User: A phenylalanine stands out in this site on N-formylglutamate amidohydrolase from Acetobacteraceae. How does the starting minibinder meet it?

Target: MEHLPGVYLYTPPEGQAAPSVFDVPRSGREYPPGFHSIAPFADVHFLVSHYVEELWALAPRSGSGLLYATFVNNWIDANRSEHDIDPELLREPWPGADPSEKTRSIGMGLIHSRARGHRLYPEGLTVTEVRHRIEHYWRPYHNRLAALIAERRAAAGVAFHLSCHCMTSIGPAHAQDEGRRRKDFCLSDRHGTTSSREFIAMIAECLRKRGYSVTFNDPFVGAESVRLHGDPAKGVHSVQIETIKDIFMDDHTFVKRPDFDRIQQDLGGVAAEIAAYARSQAAA

Starting binder: MKIYADFILLYGGKRYKFTFKNLDNGFSYDELMEFAKFLIESGELDKYINDDDKFDEKFEEYLKK

Here is the predicted structure of the unmutated complex.
């Protein structure tokens, strides 16, 4: 187990490695020094992607690496572009800021400006503070993920990467799917630009045969982790996996559901099939 | 309304793990973490961290000062 304190934990594969790696960029629960907010704690803590690293904790047992960010995503969101800067966040202009629609509508950019409507930084942050979070958290996390992927590609000729997340079970306000119940899983490859069709379809089949419903690129098309790291033309296939919250937790109390362990076991089975697929694609 | 909260506070170069089964929601992040830091600095964290009811009671006293 490899630990970069304050940044990430990496669990290496048990036994013979498969050319597959899982990352969990948004489930960290470590509040760094200097984080402060007058917002209600429950609203701040709500934004943690609770338990997602536990949902996938069995992946190393079947030969995949597991990397997860240990810092809270309120500090910096490793699944956003370093250019996704909310103008509301800053005391001064950020050259090259390119806020996403989600940033403009609900403040969920690189550094979240709001937590369930509450402004996190009413006085704003300096450019120096934002650069600090990028270079000491976001950058080292993505450098490590890139190295893990590159190592597998070098050894096997291909690499398979899964970025693991959760989502609210009902489309929230301002979403295209507002008010609609989501499928159990959303698999995303940015409409085929970050993964082969075969890989994402295989994952969907593994989930569906276990009784889960699955959509592709709806409501999410895949964000920064798959955009940065997926390059199917070079043999690197990246898929974002979103699990709806209400199959594993109560989103009001943050308590795990009683059947959490069953969901974890199911996803352990999916991870084992992903590792087996990845091995089958390896160059001799 | 009460929540389950499991988190780590990075303070003074150390990692402090908190697990609350029934944390009242209504205080700010700053209020909670200032109390947590107070308990760390006073050497009393261990007295309260394993008993949610004692922690909540002491926290309410702390907030009323």
């Amino acid at each position: 187990m490899e630990h970069l304190p304050g940044v990430y934990l990496y669990t290496p594969p048990e036994g013979q490695a498969a050319p597959s790696v899982f990352d969990v960029p948004r489930s960290g629960r470590e509040y760094p020094p200097g984080f402060h907010s007058i917002a209600p704690f429950a609203d701040v803590h709500f934004l943690v992607s609770h338990y997602v690293e536990e949902l996938w904790a069995l992946a190393p047992r079947s030969g995949s690496g597991l990397l997860y960010a240990t810092f809270v995503n309120n500090w910096i969101d490793a699944n956003r572009s370093e250019h996704d800067i909310d103008p509301e966040l800053l005391r001064e202009p950020w050259p090259g800021a390119d806020p996403s629609e989600k940033t403009r509508s609900i403040g969920m950019g690189l550094i979240h400006s709001r937590a369930r409507g509450h402004r996190l930084y009413p006085e704003g942050l300096t450019v120096t503070e934002v650069r600090h979070r990028i270079e000491h958290y976001w950058r080292p996390y993505h450098n490590r993920l890139a190295a893990l992927i590159a190592e597998r590609r070098a050894a096997a000729g291909v690499a398979f990467h899964l970025s693991c997340h959760c989502m609210t079970s009902i489309g929230p306000a301002h979403a295209q799917d507002e008010g609609r119940r989501r499928k159990d899983f959303c698999l995303s490859d940015r409409h085929g630009t970050t993964s082969s069709r075969e890989f994402i379809a295989m994952i969907a089949e593994c989930l569906r045969k276990r009784g889960y419903s699955v959509t592709f690129n709806d409501p999410f098309v895949g964000a920064e982790s798959v955009r940065l790291h997926g390059d199917p033309a070079k043999g690197v296939h990246s898929v974002q996996i979103e699990t709806i919250k209400d199959i594993f937790m109560d989103d009001h109390t943050f308590v795990k559901r009683p059947d959490f362990d069953r969901i974890q076991q199911d996803l352990g089975g999916v991870a084992a099939e992903i590792a087996a697929y990845a091995r089958s694609q390896a160059a001799a | 309304m009460k929540i389950y909260a499991d988190f780590i506070l990075l303070y003074g170069g150390k990692r402090y793990k908190f697990t609350f089964k029934n944390l009242d929601n209504g205080f700010s992040y700053d209020e909670l973490m200032e109390f947590a830091k107070f308990l760390i600095e006073s050497g009393e964290l261990d007295k309260y961290i394993n008993d949610d009811d004692k922690f909540d009671e002491k926290f309410e006293e702390y907030l009323k000062k």

Reply: That residue, the target's F41, sits in a helix and is surrounded by binder I3, A5, F7, L23, Y29, L32 and M33. The binder's first strand forms backbone hydrogen bonds with target R29 and Y31, while the start of its first helix meets target H36 and S37. All structures and outcomes here are computed, so every statement about binding is a prediction from a modelled interface.

User: What does N22D+D30N do to the binder?

Reply: It is predicted to be beneficial, and this mutant becomes the parent sequence. Binder N30 keeps the aspartate's contacts with target H36 and S37, including hydrogen bonds to the S37 backbone. Loop position 22 stays off the interface. Charge moves between the positions, but the unchanged contacts do not explain the gain.

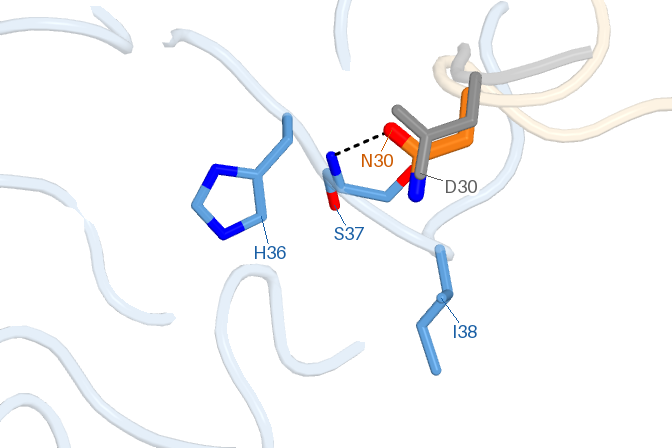
D30N beside target H36, S37 and I38, with the old side chain gray, the new one orange and target residues blue. Here and below, any dashes link polar atoms that lie close in one sampled model; the discussion ignores those that don't recur across predictions.

User: What about F7Y+I8V, in the first strand?

Reply: Predicted affinity falls. Binder Y7 still touches target Y31 and F41, and V8 keeps the backbone bonds, but A5 loses F41. The added hydroxyl may suit these aromatic neighbours poorly, or valine may cover target E30 less well.

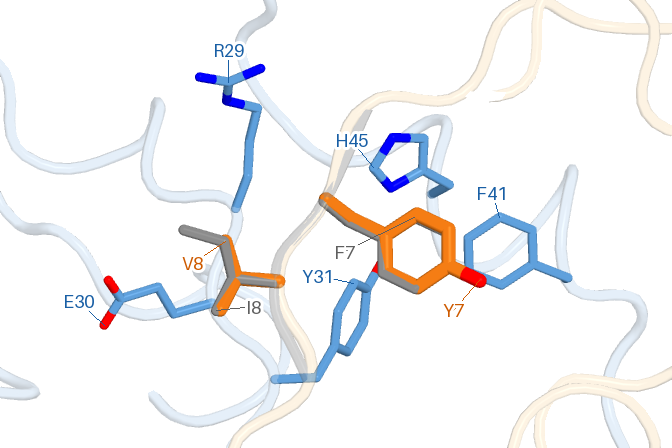
F7Y+I8V with target R29, E30, Y31, F41 and H45.

User: And K2E+M33I?

Reply: This mutant underperforms in silico. Binder position 2 only grazes target T253 either way. In the helix, M33 reaches target F41 whereas I33 does not, and binder F27 also stops resting against that ring. The shorter, branched isoleucine plausibly leaves a gap.

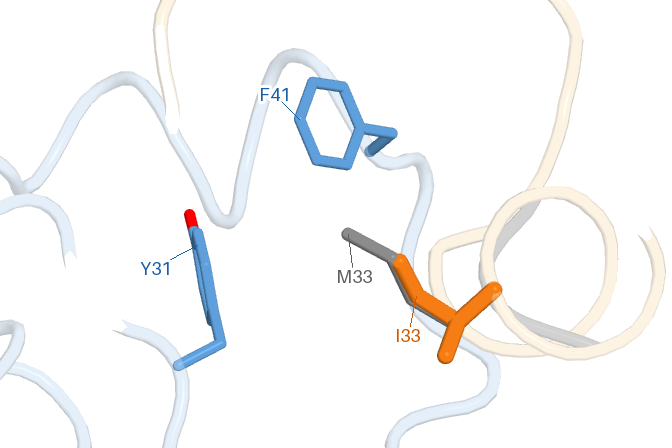
M33I with target Y31 and F41.

User: How does L9Y+N30M fare?

Reply: It is expected to be a much weaker binder. Position 9 remains at the fringe of target Y31. Binder M30 keeps the backbone-to-backbone bond with target S37, but loses the other S37 hydrogen bond and the H36 contact, touching I38 instead. A small polar side chain probably suits this loop better, though L9Y may contribute.

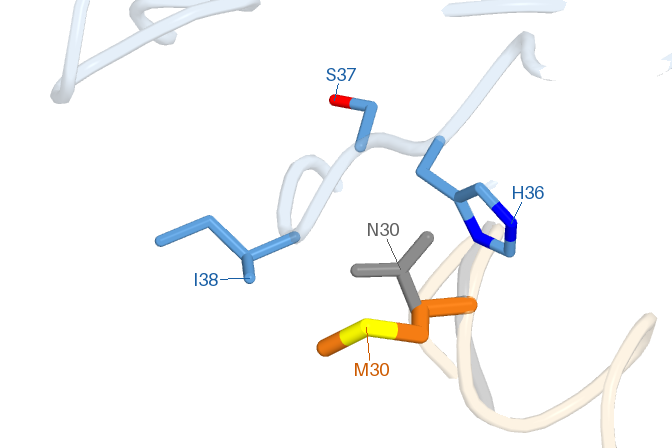
N30M with target H36, S37 and I38.

User: What happens with M1H+F27W+Y29V?

Reply: The combination is predicted to be deleterious. Binder Y29 spans much of the site, and the smaller valine gives up target Y31, F35 and H36. Binder W27 retains only the backbone bond to F41, H1 loosens from target H252, and I3 and A5 lose F41. The missing tyrosine ring is a likely cause, but is not isolated.

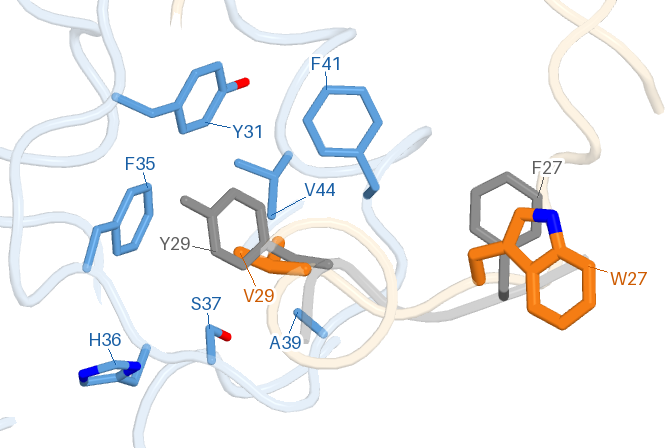
Y29V and F27W with target Y31, F35, H36, S37, A39, F41 and V44.

User: What is predicted for I3L+L10E+S28N?

Reply: Affinity is predicted to fall, and the pose shifts. Binder L3 keeps target F41 and F254 but loses A42 and T253, while N28 still touches I38. Binder E10 retains only P33, dropping the backbone bond to Y31, and the salt bridge from binder R15 to target E30 breaks. A carboxylate near E30 may be repelled.

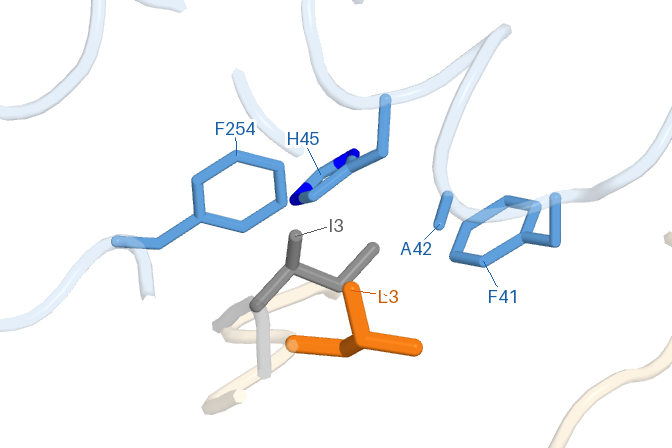
I3L with target F41, A42, H45 and F254, the old binder laid onto the new pose.

User: And L10K+D22N+N30D?

Reply: This is predicted to be very harmful, with a different pose altogether. Binder K10 leaves the interface, N22 stays outside it, and D30 abandons target H36 and S37 for a salt bridge with R29. Since the mutant is simply the starting design plus L10K, lysine is implicated in the move, perhaps because its charge suits target P32 and P33 poorly.

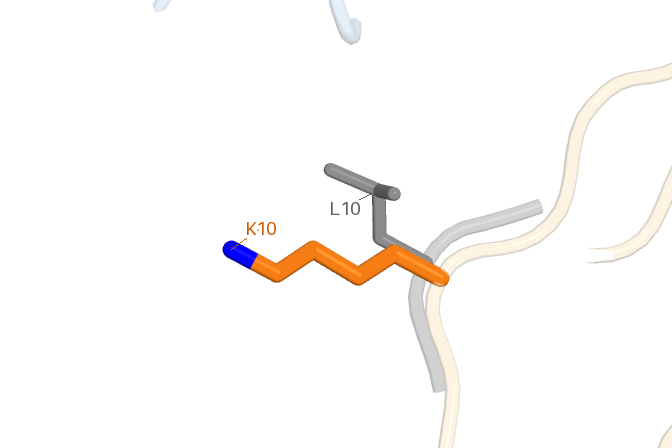
L10K, the old binder laid onto the new pose, with no target residue close enough to draw.

User: How about L10M+S28W?

Reply: The pair is expected to give a weaker binder. Binder M10 keeps leucine's contacts and adds target G6, while W28 extends from target I38 to A39 and P40. However, binder F27 no longer leans on F41. The bulky tryptophan may disturb its neighbour, so touching more of the target need not help.

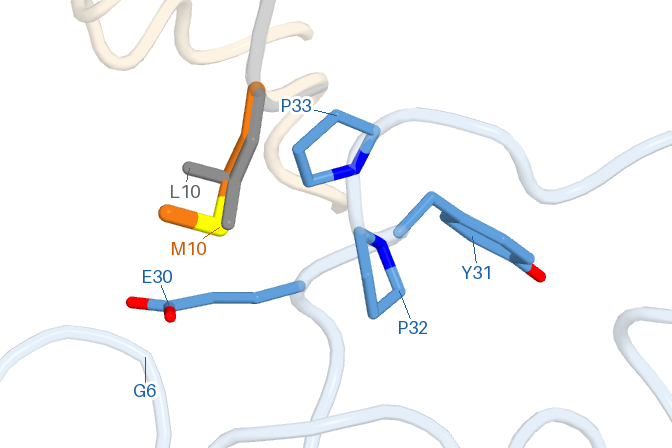
L10M with target G6, E30, Y31, P32 and P33.

User: What comes of K2L+L9F+R15Y?

Reply: Predicted affinity falls sharply. Binder positions 2 and 9 remain marginal. In the second strand, Y15 touches target E30 and hydrogen-bonds to the G6 backbone, but cannot reproduce arginine's salt bridge with E30. That loss may matter, although binder L10 also loses P32, and Y29 loses S37 and V44.

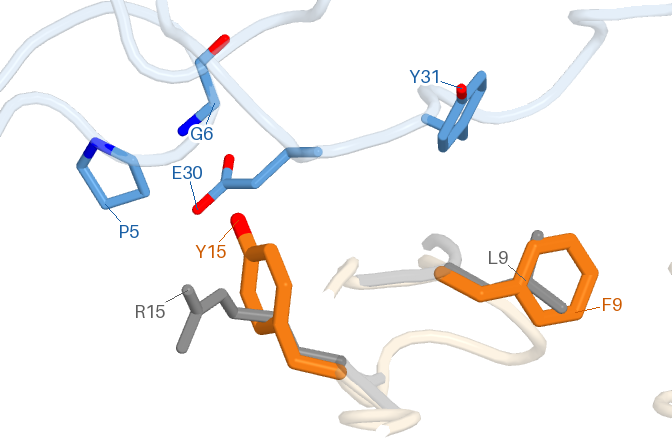
R15Y and L9F with target P5, G6, E30 and Y31.

User: What about Y4K+N25H+M33I?

Reply: It underperforms the parent sequence in silico. Binder K4 preserves tyrosine's backbone bond to target T253 and its contact with V255. Binder H25 only brushes target A42, which asparagine rests against, and I33 again misses F41. That repetition suggests methionine's reach matters.

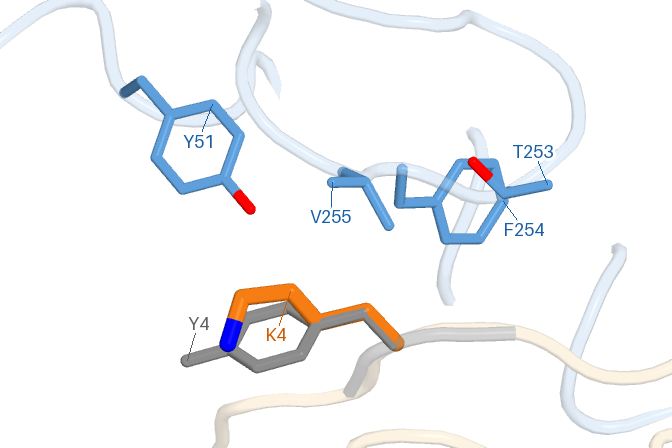
Y4K with target Y51, T253, F254 and V255.

User: And L10Y+N25T?

Reply: These substitutions are predicted to be neutral, so the parent sequence stays. Binder Y10 covers target Y31, P32 and P33 and hydrogen-bonds to E30, but loses the backbone bond to Y31. Binder T25 keeps A42, and L9 gains Y31, while A5 and M33 lose F41 and Y29 loses V44. Gains and losses may cancel.

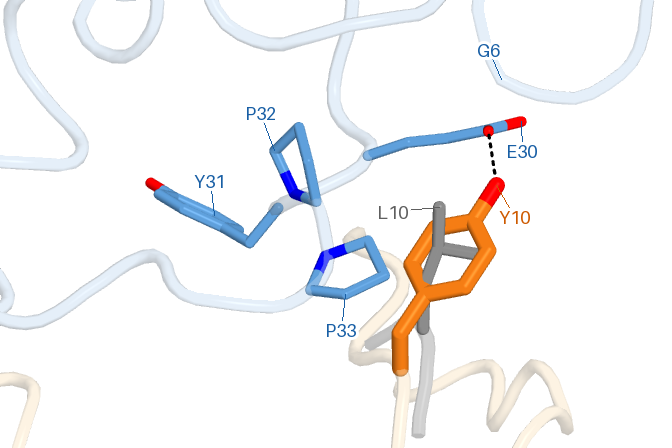
L10Y with target G6, E30, Y31, P32 and P33.

User: How does I8Y+L10I+S42N compare?

Reply: It outperforms the parent sequence in silico and replaces it. Binder Y8 keeps the backbone bonds and now lies against target R29 as well as E30. Binder I10 adds packing with Y31 to leucine's contacts, and position 42 stays off the interface. Binder F7 gains R29 and R15 nestles against E30, though A5 loses F41. A snugger strand is a reasonable explanation, without crediting any single substitution.

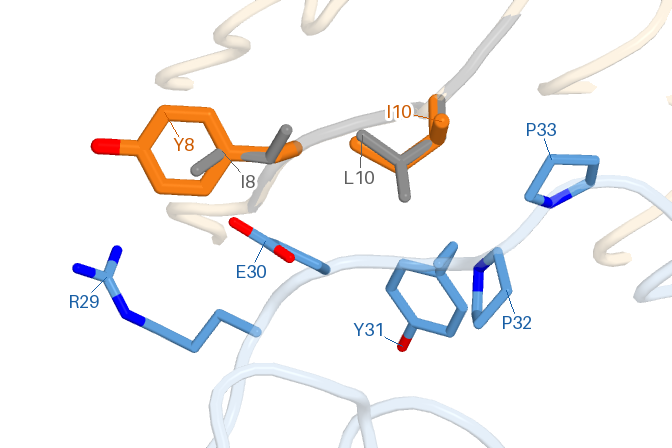
L10I and I8Y with target R29, E30, Y31, P32 and P33.

User: What does L9I+I40D do to that parent sequence?

Reply: It is predicted to be harmful. Binder position 9 still only skims target Y31, and helix position 40 is off the interface before and after. Yet binder I10 loses its backbone bond to Y31, R15 fits less closely against E30, and Y29 loses H36. The effect may be indirect, through the binder's own fold.

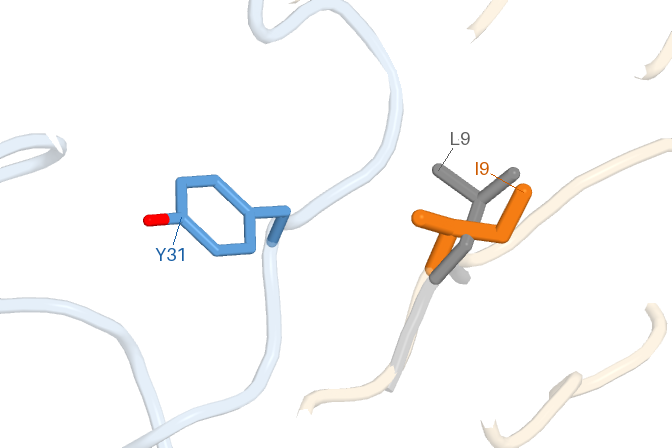
L9I with target Y31.

User: And N25L+M33F?

Reply: Predicted affinity drops. Binder L25 loses asparagine's faint contact with target A42, and F33 fails to engage F41 as methionine does. Binder Y8 also loses R29, and Y29 loses S37 and V44. A rigid ring may be unable to follow methionine's flexible path.

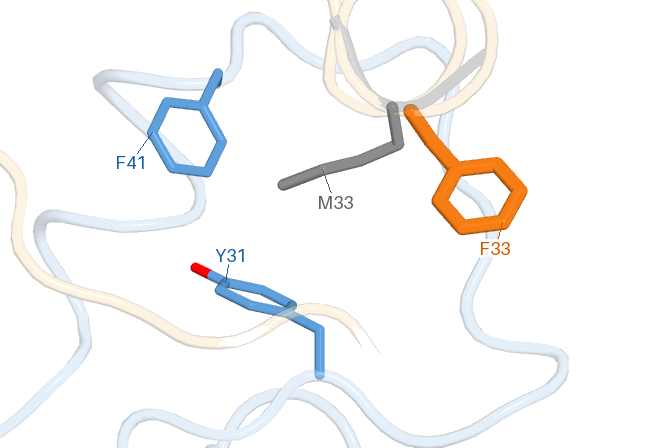
M33F with target Y31 and F41.

User: What about N25L+M33F+I40D?

Reply: This mutant is expected to be a far weaker binder than the parent sequence. Binder L25, F33 and D40 all lack stable contact with the target, while I3 loses T253, F7 loses R29 and Y29 loses H36. Only I40D separates it from the previous mutant, so that substitution appears to deepen the loss, perhaps by putting a charge where the helix needs hydrophobic support.

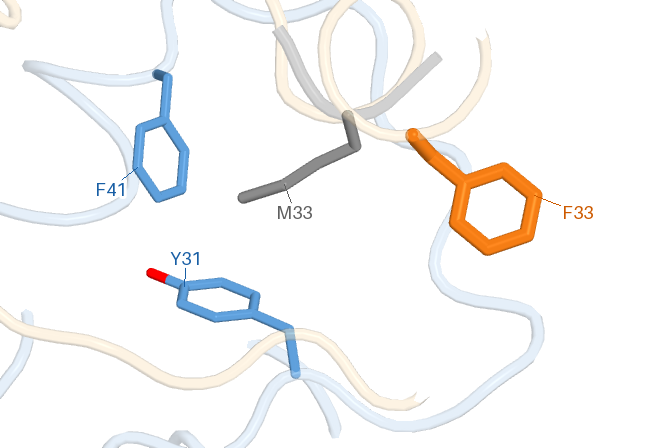
M33F in the triple mutant, with target Y31 and F41.

User: Which design is best overall, and what does this target want?

Reply: The best carries N22D+D30N and I8Y+L10I+S42N. It is predicted to bind more strongly than the start, with a confidently modelled interface.

Final binder: MKIYADFYLIYGGKRYKFTFKDLDNGFSYNELMEFAKFLIENGELDKYINDDDKFDEKFEEYLKK

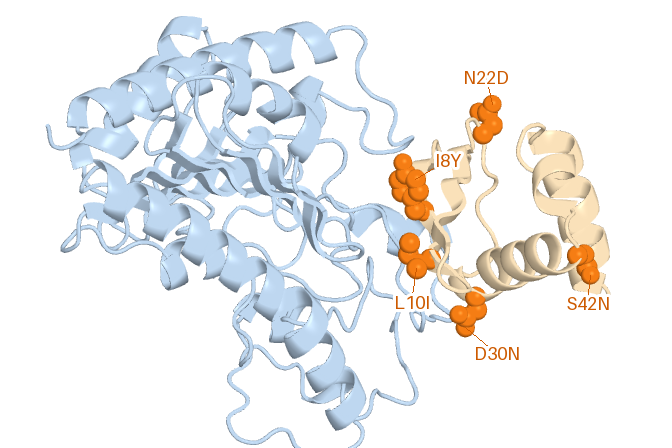
The final complex, target pale blue and binder pale orange, with side chains that differ from the start as orange spheres.

The predictions favor enclosing target F41 with hydrophobic side chains: binder I3, F7, L23, F27, L32 and a flexible M33, with Y29 stretching across to target F35 and H36. They favor a strand hydrogen-bonded to target R29 and Y31, carrying tyrosine at binder position 8 and an uncharged residue, best modelled as isoleucine, at 10. Binder R15 supplies a positive partner for target E30, and a small polar N30 suits the S37 backbone.

They disfavor charge at binder positions 10 and 40, a small side chain at 29, methionine at 30, isoleucine or phenylalanine at 33, and losing arginine at 15. Most of these preferences are inferred from substitutions made together, so they remain tentative individually.